# Side-chain swaps in a minibinder against a ToxN/AbiQ family toxin

The surface this binder covers is rich in lysine and arginine. It includes a loop, a stretch of strands and turns bearing several tyrosines, and a neighboring helical patch. It belongs to a bacterial ToxN/AbiQ family toxin from a type III toxin-antitoxin system.

Target sequence: MAEAIKYGFYTVNPDYLEYLNQIDSEVYYNPSYRNSIKPFVGIIVGIENYNYFIPISSAKEKHKRWKNVSDEHFLIYEVIDNNITINGDIYKYYSDEEKMHILSILDIKKMIPVPNGCYERIEFDELDDIRYKDLFEKEYAFCLKVKTKVLKKVEKLYQKQKETGTIRRANCNFSELEKAMLDWK

The 71-residue binder meets it with its N-terminal segment, its first and third helices, and the loop after the first helix.

Starting design: MSLLDDEFLFIVEELIDEVLDEKYGRGEVPKEDFTLTSEDIEAVLERFRVYVSEEQLEAYRKYLENFYLEQ

Modelled complex:
Amino acid sequence: MAEAIKYGFYTVNPDYLEYLNQIDSEVYYNPSYRNSIKPFVGIIVGIENYNYFIPISSAKEKHKRWKNVSDEHFLIYEVIDNNITINGDIYKYYSDEEKMHILSILDIKKMIPVPNGCYERIEFDELDDIRYKDLFEKEYAFCLKVKTKVLKKVEKLYQKQKETGTIRRANCNFSELEKAMLDWK
Amino acid sequence: MSLLDDEFLFIVEELIDEVLDEKYGRGEVPKEDFTLTSEDIEAVLERFRVYVSEEQLEAYRKYLENFYLEQ
């Protein structure tokens, strides 16, 4: 029996990502996605039960100034001793004894609808690079911990856009992308 | 042993949204690259007071000041 989309990590067909990006420039697409793993969290959204995919993006210096949680994103982080520092990694204050190591961003406002056949589950056991595997496992553990909150924020953002017709700054246009998805192939 | 924990941190982050909504209204407040004034932080802490001990409240004051306070 075919398995429905689960709250897990997936890749999305880069030809499809490029297609959506040409329609809505807020959709994340980079040619490097063809040669590396760009993870997404798969969910079911709305009354029509569309498959949506929330991108996980690498942490950058700008994310130090983002809220840890908003209507539109979660910073994915771990709390570590202040004494542990890896050059190039992104950290911010947590307490006098510990700091927040920002791993990545679950960027809800950038979620996209994807048709069957354009996504594939990531199997962590099949990853060659142990550091990638360790990173994905940490990120997945965080995403599981906050799953209920993520699903609630997703539905709220989706319904608000549908009801108001307003596309907030840096948000994907869900209705436009749904039309594009239906026109794909 | 940490006075901070994820559930309280998430509550604090939601209280920030409430304070900013009252000040600016929804849709007018950037969700990224923003700071809080000392007055905003105090407003957040007054709402947060009912969830935590005084010792915990001071830990979250330090968190808000180090992370969000306008320089």

All structures and binding effects here are computed predictions, not laboratory measurements. Each variant makes one swap in the working design, the best sequence so far, and is compared with it. Residues belong to the binder unless labeled as the target's.

1. E32K reverses the charge of a loop glutamate that rests against target W66 and forms a salt bridge with target K109. The variant is predicted to bind more weakly. Its pose is uncertain, but placing one lysine near another probably turns attraction into repulsion.

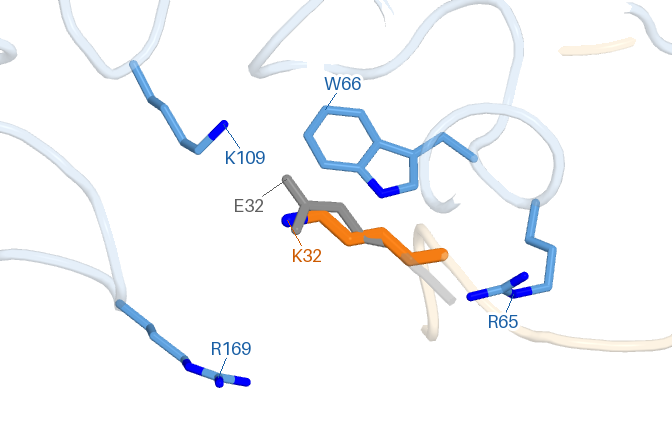
E32K, with the old side chain in gray, the new one in orange, and target R65, W66, K109 and R169 in blue. Each close-up shows one of several predicted models, with close polar atoms joined by dashes; the description keeps to bonds found in a majority of the models.

2. K31S shortens a loop lysine that touches target S70 and pairs with target D71, while lying near the positive charge of target R168. Predicted binding is improved, and S31 enters the working design. The serine hydrogen-bonds to target E72, and its backbone bonds to that of target K67. A smaller, neutral residue may let the loop settle while relieving repulsion.

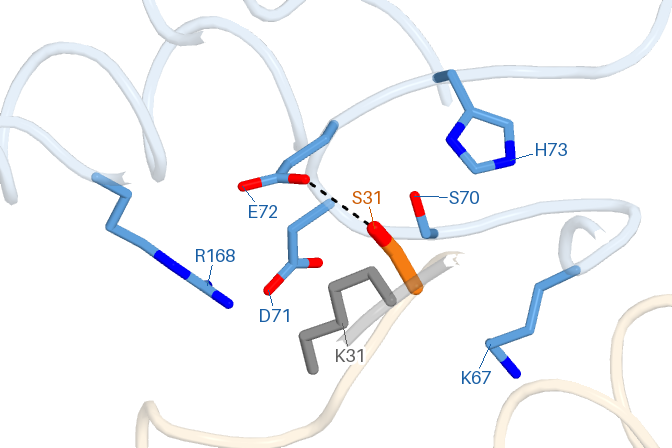
K31S among target K67, S70, D71, E72 and R168.

3. Y63W enlarges a ring on the third helix that hydrogen-bonds to target N68 and lies against target Y93 and Y94. Predicted binding is essentially unchanged, so Y63 stays. Tryptophan keeps both tyrosine contacts without the hydrogen bond, suggesting that the ring matters more than the hydroxyl.

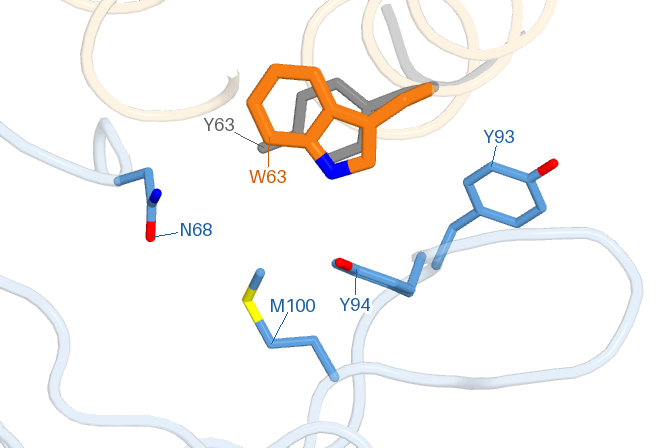
Y63W beside target N68, Y93 and Y94.

4. E13P puts proline in the first helix, where glutamate makes a salt bridge and a backbone hydrogen bond with target K67 and also contacts target N68 and V69. The swap is predicted to impair binding severely. No reliable pose emerges. Proline removes the charge and lacks the amide hydrogen a helix needs, so either effect could be responsible.

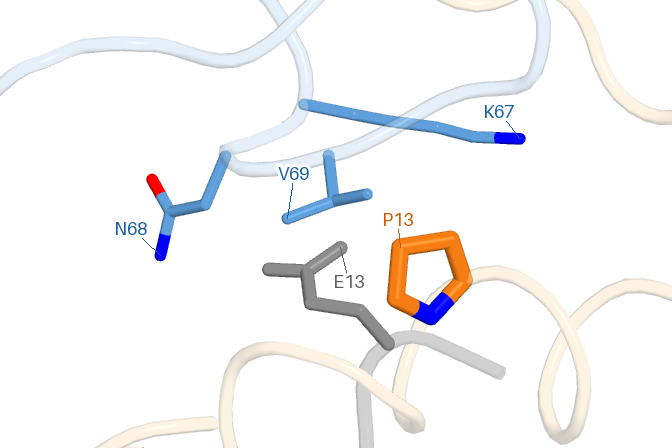
E13P facing target K67, N68 and V69.

5. F34S replaces a loop phenylalanine that leans on target K67. This is computed to be strongly unfavorable, and the binder can no longer be placed with confidence. Serine probably cannot supply the nonpolar surface that covered the lysine and may have braced the loop.

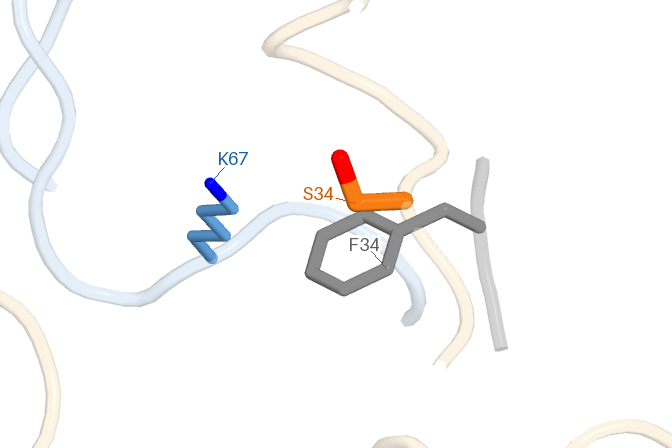
F34S next to target K67.

6. E32D shortens the acid that touches target W66, pairs with target K109 and sits near target E72. Predicted binding is about the same, and E32 remains. Aspartate still meets target W66 but pairs with target R169 instead, so a negative charge here seems able to use either partner.

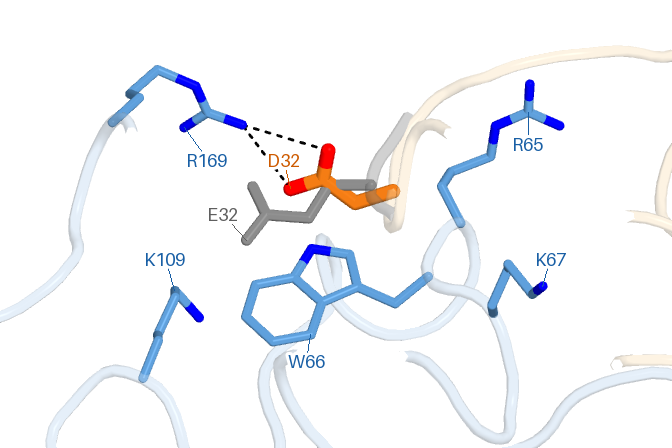
E32D with target W66, K109 and R169.

7. D33V changes a loop aspartate that holds target R65 through both a salt bridge and a hydrogen bond between backbones. Predicted binding is sharply reduced. There is no dependable pose to inspect, but valine cannot form the salt bridge, and its branched side chain may also distort the loop.

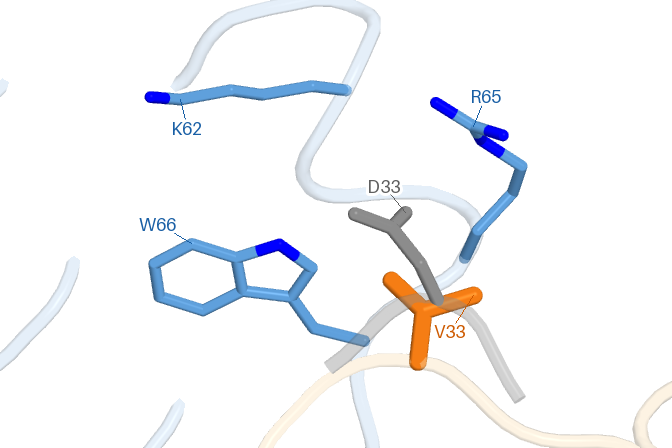
D33V near the target's K62, R65 and W66.

8. K62F puts a ring on the third helix in place of a lysine that lies along target Y93 and pairs with target D96. The variant is predicted to bind more weakly. Phenylalanine loses the salt bridge and only grazes target Y93, perhaps leaving a greasy group exposed to water.

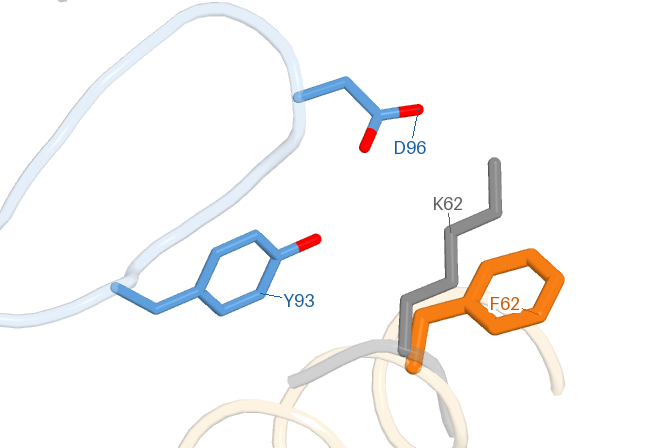
K62F beside target Y93 and D96.

9. K62E gives the same lysine, the partner of target D96, the opposite charge. Predicted binding hardly moves, and K62 is retained. Glutamate now sits near a like charge, so the salt bridge appears dispensable, although new contacts elsewhere, including F67 against target W66, may compensate.

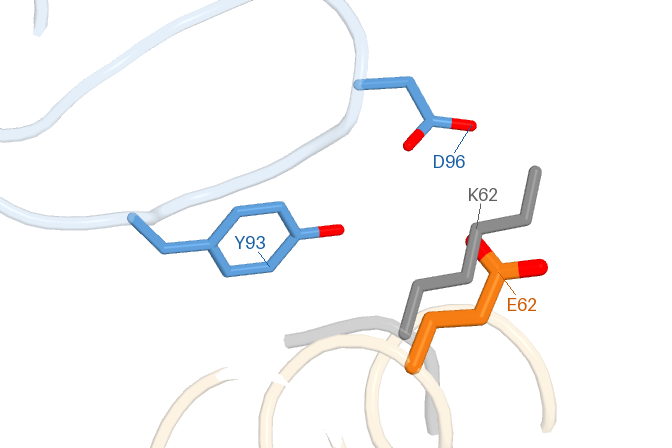
K62E beside target Y93 and D96.

10. K62Q offers a neutral, polar replacement for the lysine's contacts with target Y93 and D96. Predicted binding is again effectively unchanged, and the swap is not kept. Glutamine only brushes target Y93, while E28 and E32 gain salt bridges to target R168 and R169, respectively. Taken together, the swaps at 62 suggest that phenylalanine's bulk or hydrophobicity cost more than the lost charge.

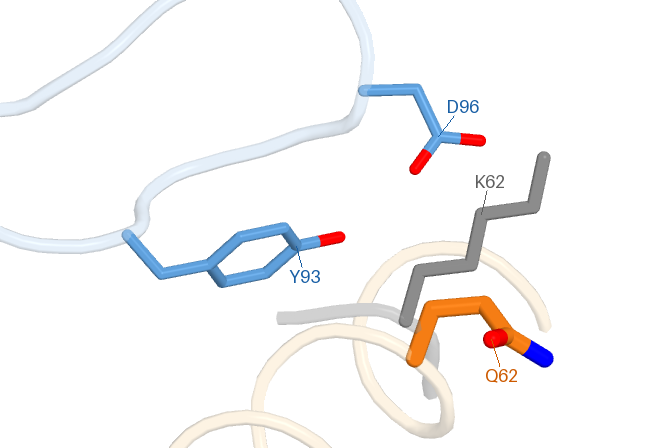
K62Q beside target Y93 and D96.

11. D5T alters an aspartate just before the first helix, in only glancing contact with target Y94. The variant is predicted to bind more tightly and becomes the working design. Threonine's contact is just as faint, though E32 gains a salt bridge to target R169 some way off. The local contacts do not explain the improvement.

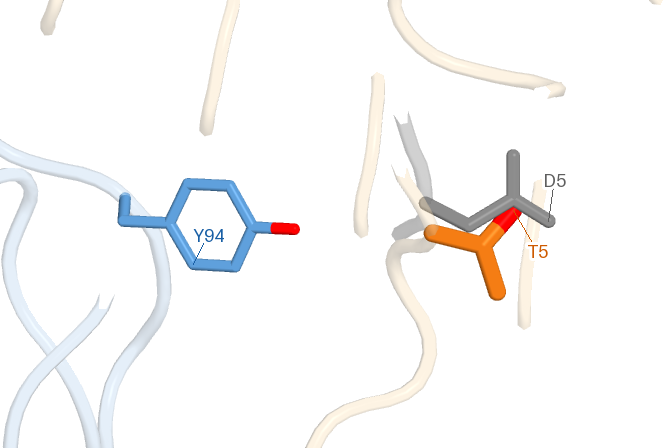
D5T near target Y94.

12. E32V removes the charge from a glutamate that now pairs with both K109 and R169 of the target. The swap is computed to be unfavorable. Valine preserves the contact with target W66 but forms neither salt bridge, and L9, I16 and F34 also lose contacts. Alongside the lysine and aspartate results, this points to a preference for an acid.

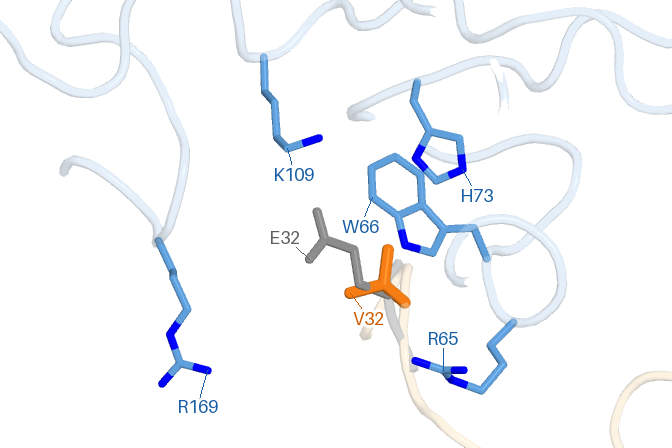
E32V among target W66, K109 and R169.

13. N66E adds a charge to the third helix, where asparagine rests on target Y93. Predicted binding is reduced. Glutamate touches the same tyrosine, and the one contact lost is elsewhere, between L9 and target Y94, so the cause is unclear.

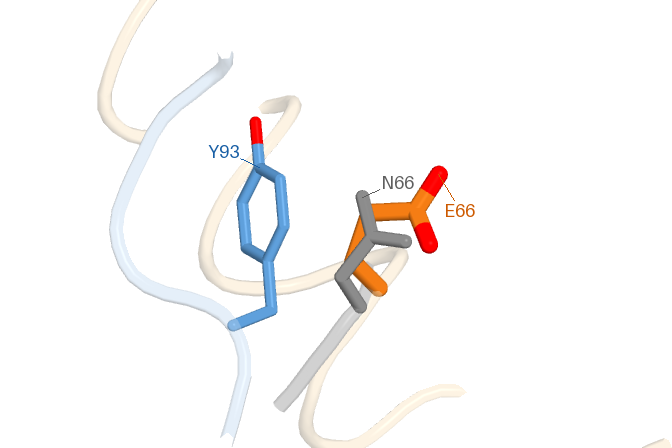
N66E against target Y93.

14. S31N enlarges the serine that hydrogen-bonds to target E72 and the backbone of target K67. The variant is predicted to bind much more weakly. Asparagine keeps both bonds and reaches target S70, but other contacts shift, and F34 loses its backbone bond to target R65. Since serine also outranks lysine, the loop may sit best with a small residue here, though the contacts do not fully explain so large a drop.

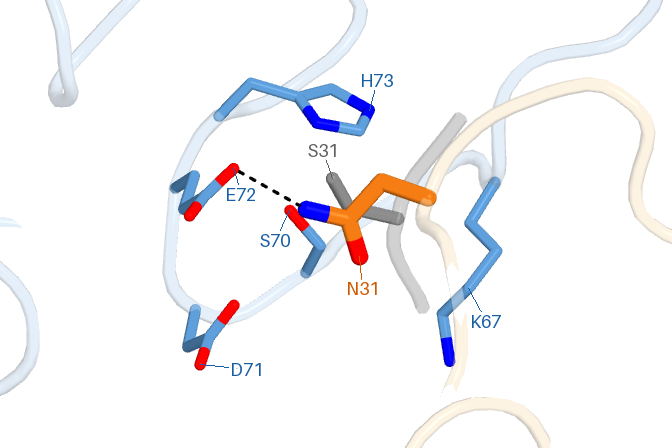
S31N among target K67, S70 and E72.

15. Y63Q trades the tyrosine that hydrogen-bonds to target N68 for a flexible amide. This is predicted to impair binding greatly, and the resulting pose is too uncertain to read. Glutamine can form hydrogen bonds but has no ring, so the contrast with tryptophan suggests a need for aromatic bulk.

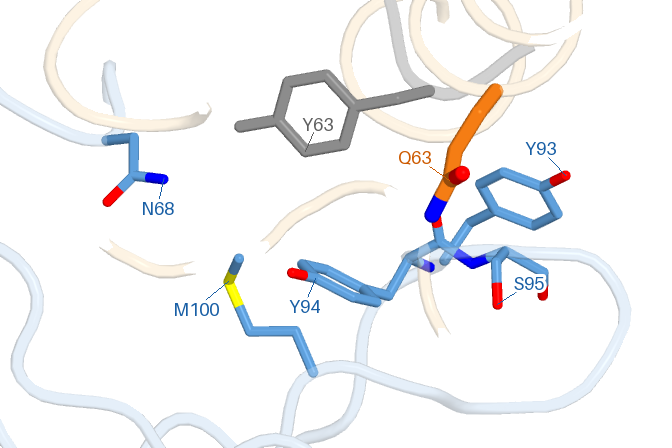
Y63Q laid onto the earlier design's pose, with target N68, Y93 and Y94.

16. L4I moves the branch point of a leucine that sits against target Y94 and makes a backbone hydrogen bond to it. The swap is predicted to improve binding and is carried forward. Isoleucine still packs against the tyrosine, but the hydrogen bond disappears, as does one between S2 and target E98. Its shape may fit better, though the contacts offer no clear explanation.

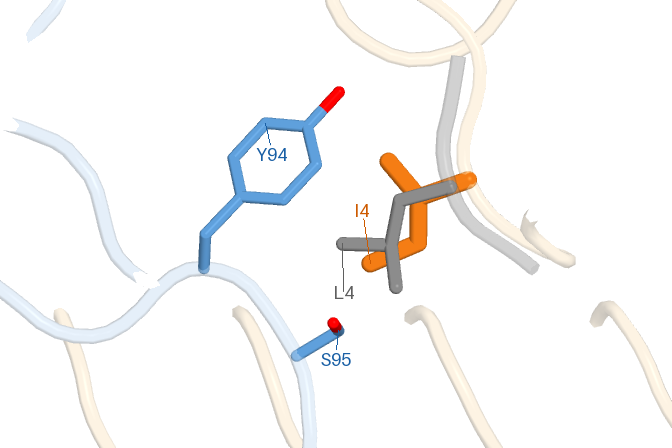
L4I beside target Y94 and S95.

The best design overall combines L4I, D5T and K31S. It is predicted to bind far more tightly than the start, and its interface is modeled with confidence.

Final design: MSLITDEFLFIVEELIDEVLDEKYGRGEVPSEDFTLTSEDIEAVLERFRVYVSEEQLEAYRKYLENFYLEQ

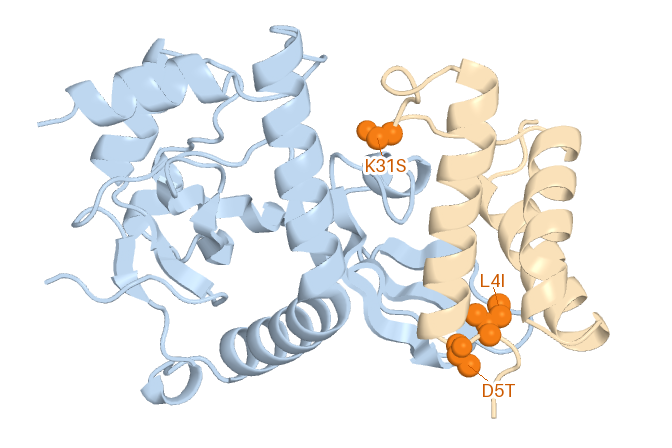
The final complex, with the target in pale blue, the binder in pale orange, and side chains that differ from the start as orange spheres.

The predictions favor a binder that grips the target loop around R65 and K67. That means a small serine at 31, acids at 32 and 33 facing the target's positive charges, and phenylalanine at 34. From the helices, they favor glutamate at 13, though it was compared only with proline, and an aromatic ring at 63. D6, F10, D17, F67 and Y68 also carry the modeled interface but were never varied.

Near target Y94, the predictions prefer isoleucine at 4 and threonine at 5, for uncertain reasons, while position 62 accepts long polar side chains regardless of charge. They argue against proline at 13, larger residues at 31, losing the acids at 32 and 33 or the rings at 34 and 63, phenylalanine at 62, and glutamate at 66.